Biochemist: The starting design is a 64-residue minibinder against an Mss4-like protein from Agaricales.

Binder: QKVELEEPSKEEIEELEKAYPELVELARLKIPIPFSEFVKAMKGKDLDNDTAEKLLNIDIKNRR

Target: MDLTNHDETQGQDLHGQLGASLWDALKAAPRSRPLSRKLSTFAGGITEVTVIDDQQPGRSVNKYDLLCPRSECGSIILKSGVGAWVERESVQLEPADSPRHPLLPALPDPPQTTNWWLVTPSPMSFENIGFTHAVTSMGNTTEQMKLLACAECEVGPLGWCMVGGTEFWVACERVAYHL

A model of the two together, with the target as the first chain:
Amino acid sequence: MDLTNHDETQGQDLHGQLGASLWDALKAAPRSRPLSRKLSTFAGGITEVTVIDDQQPGRSVNKYDLLCPRSECGSIILKSGVGAWVERESVQLEPADSPRHPLLPALPDPPQTTNWWLVTPSPMSFENIGFTHAVTSMGNTTEQMKLLACAECEVGPLGWCMVGGTEFWVACERVAYHL
Amino acid sequence: QKVELEEPSKEEIEELEKAYPELVELARLKIPIPFSEFVKAMKGKDLDNDTAEKLLNIDIKNRR
């Protein structure tokens, strides 16, 4: 089902009573939207979406704004330069039996590593993020964590954080990049 | 696949309203403001992360 027509139903139309011909023109207009990509489409991988932070040598940060992976949403999750690239042990965010949503690539099983955007020290560093209730981590010895999702459309899990912690981990594979 | 984002409890919202009434009012606007404006208002307060996370989740259904 195509939900790219956004967010509202009948009462949410461009309610200025747009005529059918205006709607046809809007749908027919060329769309030059090379504005976002998934990590898997970068031939050079993670290094194409990182840049060295001039203010903190030895720290690499997200080169591009991070967007909600759902194309119909596309809300900005995090501005460029805010998330630190860290490769560390993966964390499984879904129960092992759950079907994985097609928009969200599977993450490797621990102890394999994967790439994360580390956001610190506050959730206010995000442009858009929501938090689940606390859950018990499945492959992790940590007691409780919260999962991160797009607050606009609730797609997730995009990442995780510890309850009470200052580190917010976003999976590099689970966001889109705004070129 | 959606996750279930958890809105603060009634008691938590009452405490937030007492401590940060303007932020709770902003979180509940019937016409949503951009997150950047809400975050900007939150940055004007000395919030711990738990409080910030709760405020970000208030009335999340209005953001669908």
């Amino acid at each position: 089902m195509d939900l790219t027509n956004h967010d509202e139903t009948q009462g949410q139309d461009l309610h200025g009573q747009l005529g059918a011909s205006l709607w046809d023109a809007l749908k027919a207009a060329p769309r030059s939207r090379p504005l976002s990509r998934k990590l898997s489409t970068f031939a050079g991988g993670i290094t194409e979406v990182t840049v060295i932070d001039d203010q903190q040598p030895g720290r690499s940060v997200n080169k591009y704004d991070l967007l909600c992976p759902r194309s119909e949403c596309g809300s900005i999750i995090l501005k460029s330069g805010v998330g630190a690239w860290v490769e560390r042990e993966s964390v499984q965010l879904e129960p092992a039996d759950s079907p994985r949503h097609p928009l969200l690539p599977a993450l490797p099983d621990p102890p394999q590593t994967t790439n994360w955007w580390l956001v610190t020290p506050s959730p206010m560093s995000f442009e858009n993020i929501g938090f689940t209730h606390a859950v018990t981590s499945m492959g992790n010895t940590t007691e409780q964590m919260k999962l991160l999702a797009c607050a606009e459309c609730e797609v997730g899990p995009l990442g995780w954080c510890m309850v009470g912690g200052t580190e917010f981990w976003v999976a590099c594979e689970r966001v889109a990049y705004h070129l | 696949q959606k996750v279930e984002l958890e809105e603060p409890s009634k008691e938590e919202i009452e405490e937030l309203e007492k401590a940060y009434p303007e932020l709770v009012e902003l979180a509940r606007l019937k016409i949503p403001i951009p997150f950047s404006e809400f975050v900007k208002a939150m940055k004007g307060k000395d919030l711990d992360n738990d409080t910030a996370e709760k405020l970000l989740n208030i009335d999340i259904k209005n953001r669908r």

How does the binder sit?

Structural biologist: Every structure and outcome here is a computed prediction, with no assay behind it. The binder's N-terminal loop lies along the target, its V3 and E6 making backbone hydrogen bonds with target E154 and F131. Its third and fourth helices cover target P123, M124, F131 and A151.

Biochemist: The first trial is E53->N. In the fourth helix, E53 touches target P123 and F131 and forms a salt bridge with K146. What happens?

Structural biologist: Predicted binding is about the same, so the starting design remains the template, our best so far. N53 keeps only the F131 contact, but binder E6 picks up the bridge to target K146, which may compensate.

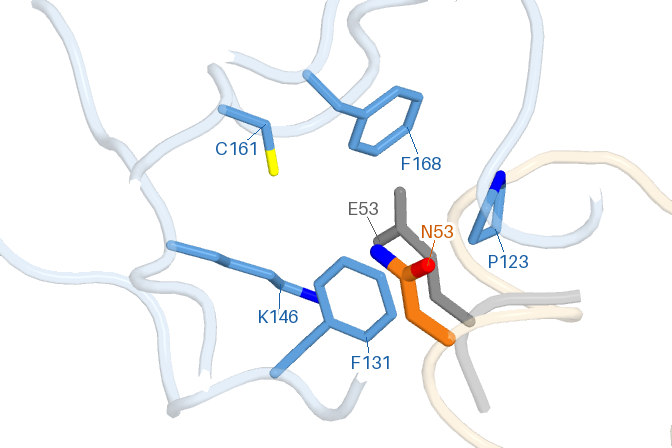
E53->N, with the old side chain gray, the new one orange, and target residues including P123, F131 and K146 blue. Only one of the repeated predictions is pictured each time, with dashes for its possible hydrogen bonds; the description keeps to bonds found in a majority of the models.

Biochemist: What about E6->Q? Besides its backbone bond, E6 rests against target H133.

Structural biologist: Predicted affinity hardly moves, and the template stays. Glutamine preserves both interactions, while binder F35 gains contact with target E152. The negative charge seems dispensable.

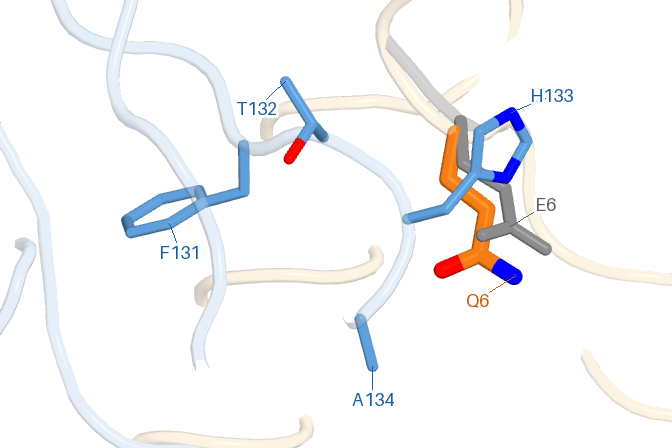
E6->Q beside target F131, T132 and H133.

Biochemist: And E6->Y, at that same spot by target F131 and H133?

Structural biologist: Predicted binding is stronger, and this becomes the template. Tyrosine keeps both interactions and also reaches target T132. Its broad ring probably covers this loop better than glutamate or glutamine.

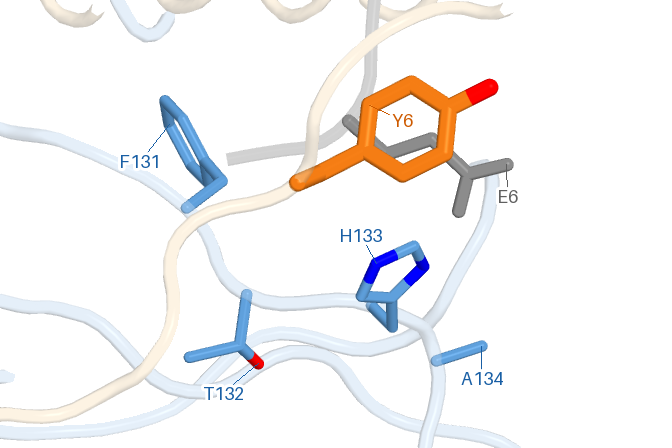
E6->Y beside target F131, T132 and H133.

Biochemist: Next is V3->S/M42->W. V3 nestles among target T132, A149, G156 and P157, and M42, in the third helix, touches target M124.

Structural biologist: The pair lowers predicted affinity and is dropped. Serine keeps the backbone bond but loses valine's packing, tryptophan finds no lasting contact, and the binder shifts. Losing either nonpolar contact could be responsible.

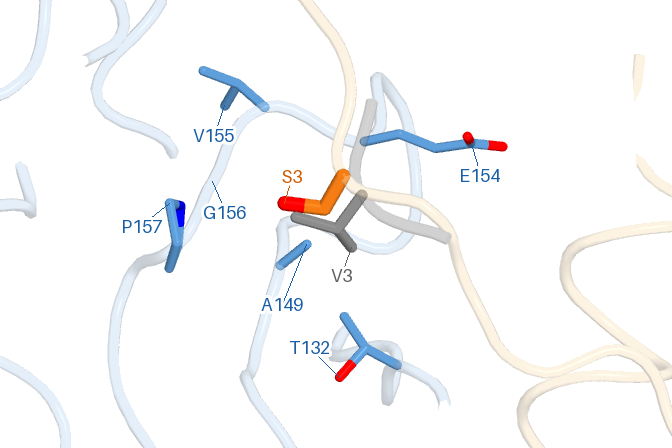
V3->S among target T132, A149, E154 and P157.

Biochemist: How does Y6->T/E7->T fare? Y6 lies against target T132 and H133, while its loop neighbor E7 only grazes H133.

Structural biologist: Binding is predicted to be weaker, so the template stands. T6 retains just the backbone bond, and T7 has no stable partner. Threonine may be too short to replace the ring, though both mutations could contribute.

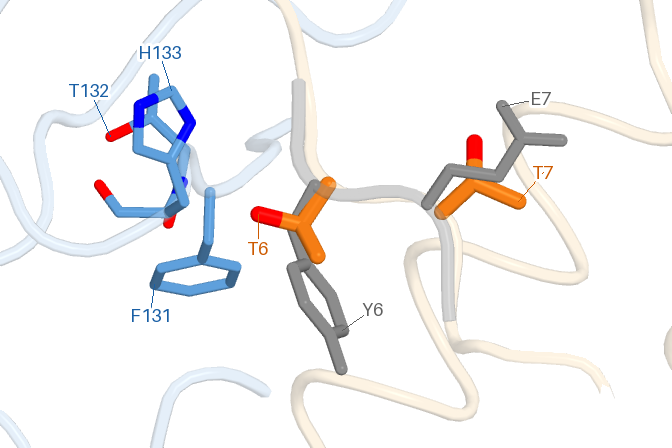
Y6->T/E7->T alongside target F131, T132 and H133.

Biochemist: Then F35->Y, in the third helix, where phenylalanine meets target E127, N128 and A151?

Structural biologist: Predicted affinity is higher, and Y35 joins the template. The ring still meets E127 and N128, and there is a new hydrogen bond to the backbone of target I129. Binder R64 also gains contact with target E154. The added hydroxyl likely helps by satisfying a backbone polar group at the ring's edge.

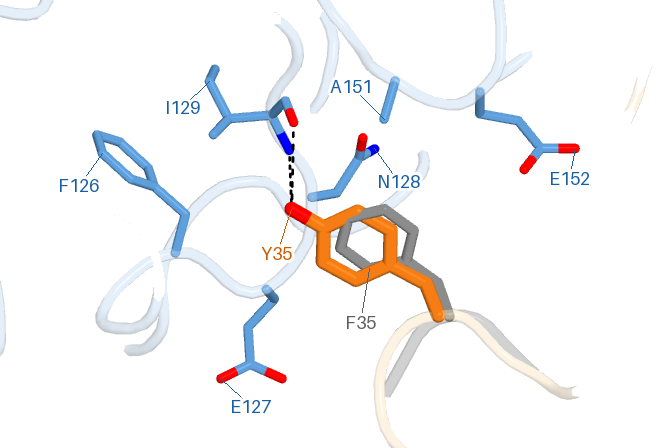
F35->Y near target E127, N128, I129 and A151.

Biochemist: What comes of Y6->L/N57->F? Y6 covers target T132 and H133, and N57, in the fourth helix, hydrogen-bonds to the backbone of target F131.

Structural biologist: Weaker predicted binding, so neither is kept. Leucine holds on to F131 and H133 but loses T132. Phenylalanine, whose side chain cannot replace that hydrogen bond, makes no consistent contact, and binder Y35 loses its bond to target I129. Any of these losses might matter.

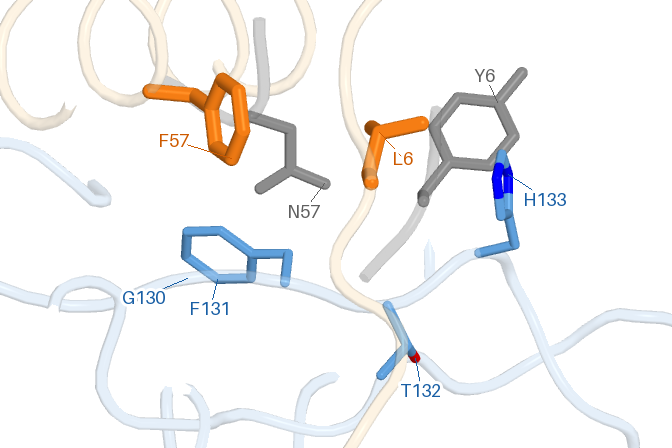
Y6->L/N57->F with target G130, F131, T132 and H133.

Biochemist: Farther along that helix, I60 leans on target A151. What does I60->H do?

Structural biologist: It lowers predicted affinity, and isoleucine stays. Histidine finds no steady partner and the binder repositions. Binder K43 gains a salt bridge to target E127, but Y6 loses target T132 and Y35 its bond to target I129. A nonpolar contact with A151 may help seat the whole binder.

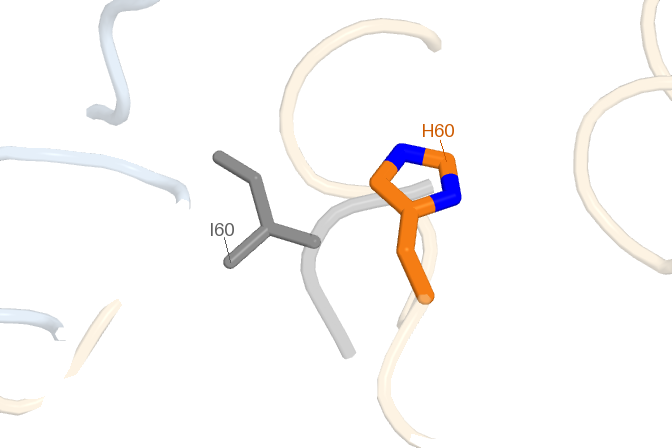
I60->H, with the old binder laid onto the new pose and no target residue near enough to draw.

Biochemist: Now K2->R/K61->L. K2, in the N-terminal loop, touches target E154, while K61, in the fourth helix, has no regular target contact.

Structural biologist: Together they give stronger predicted binding, and both enter the template. R2 touches E154 as lysine does, L61 stays off the target, and binder R64 actually loses contacts. The contacts don't explain the gain.

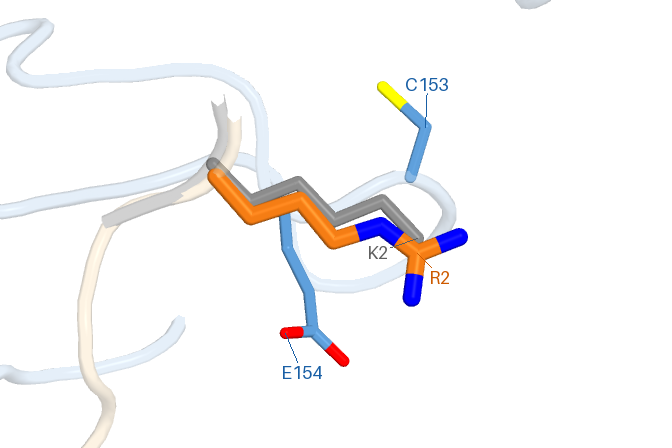
K2->R near target C153 and E154, with the old binder laid onto the new pose.

Biochemist: And K43->V/N49->Y? K43, in the third helix, touches target M124. N49, in the fourth, rests on target P123 and hydrogen-bonds to the backbones of P121 and G165.

Structural biologist: Predicted binding is far weaker, and the pair is discarded. The binder can't be placed reliably, so there are no new contacts to interpret. Tyrosine may be too bulky for asparagine's niche, but the K43 mutation could share the blame.

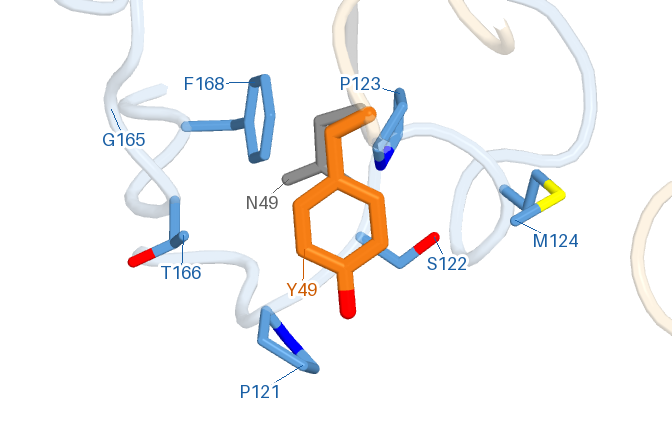
N49->Y with target P121, P123, M124 and G165.

Biochemist: What about P34->N/D59->H? Neither P34, in a loop, nor D59, in the fourth helix, keeps contact with the target.

Structural biologist: Predicted affinity comes out higher, making this the template. Neither new residue engages the target, but binder R63 gains a salt bridge to target E152. Removing the nearby aspartate might free that arginine, or replacing proline might relax the loop. The two effects can't be separated.

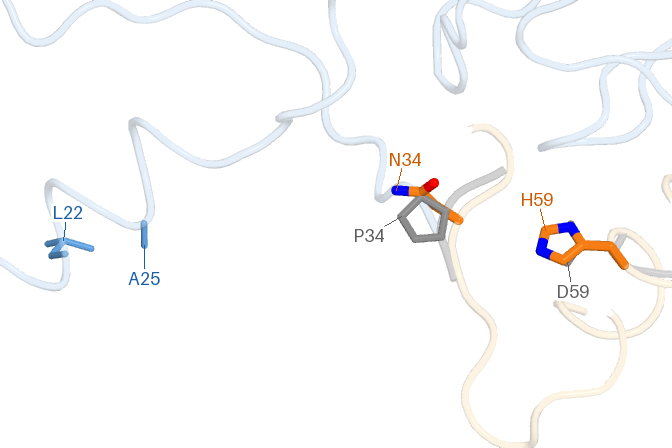
P34->N/D59->H, with target L22 and A25 drawn.

Biochemist: Next comes R2->Y/N57->W. R2 touches target E154, and N57 both lies against target F131 and bonds to its backbone.

Structural biologist: Predicted affinity is much lower, so the template holds. Y2 moves to target P99 through P102, W57 has no lasting contact, and binder N49 loses its bond to target G165. Both trials with an aromatic at 57 fare poorly, suggesting asparagine matters, although each includes another mutation.

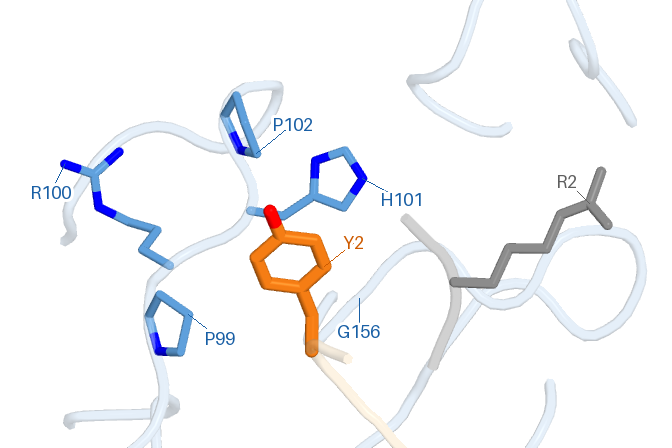
R2->Y by target P99, R100, H101 and P102, with the old binder laid onto the new pose.

Biochemist: What if R2->K alone restores lysine beside target E154?

Structural biologist: There is little change in predicted binding, and R2 stays. Lysine makes the same contact. That hints that the earlier paired gain owes more to K61->L, though the template has changed since.

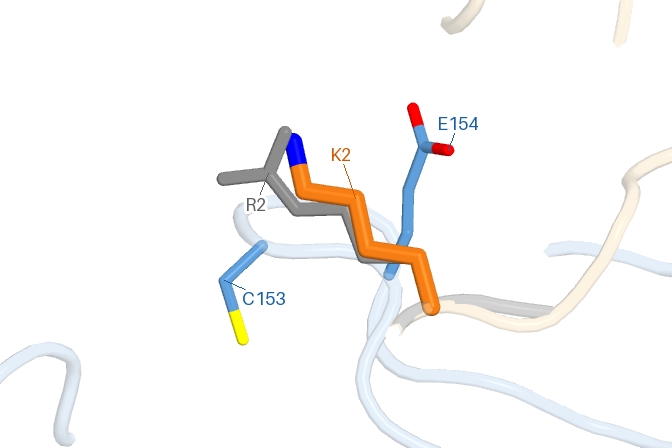
R2->K near target C153 and E154.

Biochemist: And Q1->A, at the binder's tip, where glutamine lies against target H101?

Structural biologist: Predicted affinity is essentially level, so the template keeps Q1. Alanine only brushes target H101 and G156, suggesting that glutamine's contact contributes little.

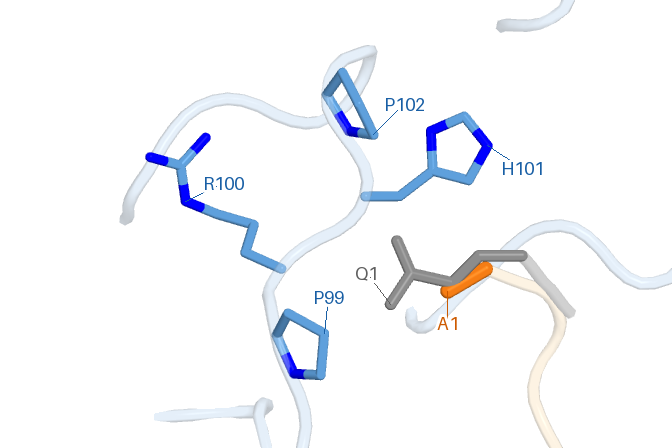
Q1->A near target P99, R100, H101 and P102.

Biochemist: How about L5->F/V39->Y? Loop residue L5 sits against target G130, F131 and E154, and V39, in the third helix, touches target M124.

Structural biologist: Predicted binding is weaker, and neither is adopted. Both rings keep the old contacts, with F5 adding target A149 and Y39 adding target F126 and E127. However, binder N49 loses its bond to target G165, D50 its salt bridge to target K146, and N57 its packing against target F131. The extra bulk may disturb how the fourth helix sits.

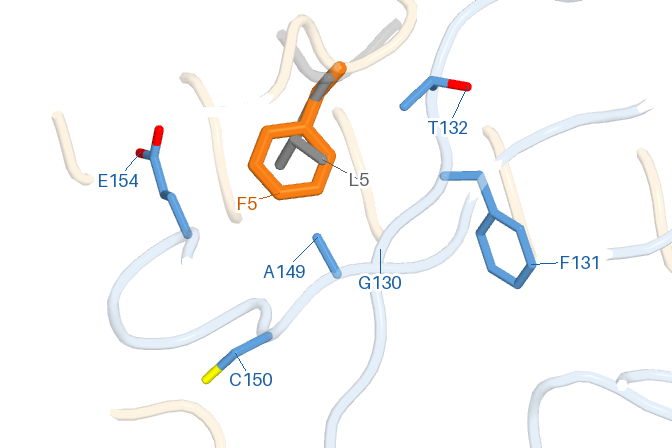
L5->F among target G130, F131, A149 and E154.

Biochemist: Which design is best overall?

Structural biologist: The one carrying K2->R/E6->Y/P34->N/F35->Y/D59->H/K61->L. Its predicted binding is far stronger than the starting design's, and its interface is modelled with confidence.

Final binder: QRVELYEPSKEEIEELEKAYPELVELARLKIPINYSEFVKAMKGKDLDNDTAEKLLNIHILNRR

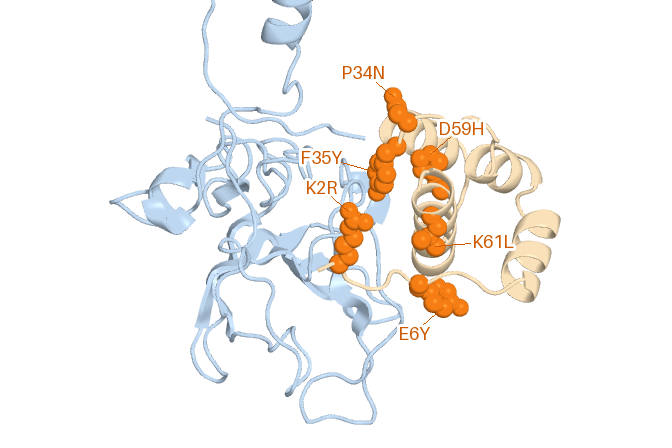
The whole final complex, with the target pale blue, the binder pale orange, and side chains that differ from the start as orange spheres.

Biochemist: So what does this target want from a binder?

Structural biologist: The predictions favor an N-terminal loop that bonds to the backbone of target E154 and F131, with aliphatic side chains at binder positions 3 and 5 and tyrosine at 6. That ring lies against target H133, although its T132 contact is absent from the final model. They also favor tyrosine at 35, bonding to the backbone of target I129, and nonpolar I60 against target A151.

Binder V39, M42 and K43 gather around target M124, while small polar N49 and N57 hydrogen-bond to the target's backbone. Support for these, and for positions 3 and 5, comes only from paired mutations. Binder D50 and E53 pair with target K146, and binder R63 and R64 with target E152 and E154, though the E53 bridge appears replaceable. Position 1 tolerates alanine, and position 2 takes lysine or arginine. Positions off the interface deserve attention too.

The predictions argue against shrinking residues 3 or 6, putting histidine at 60, or replacing N49 or N57 with aromatics. They also disfavor bulk that adds local contacts at the expense of hydrogen bonds and salt bridges elsewhere.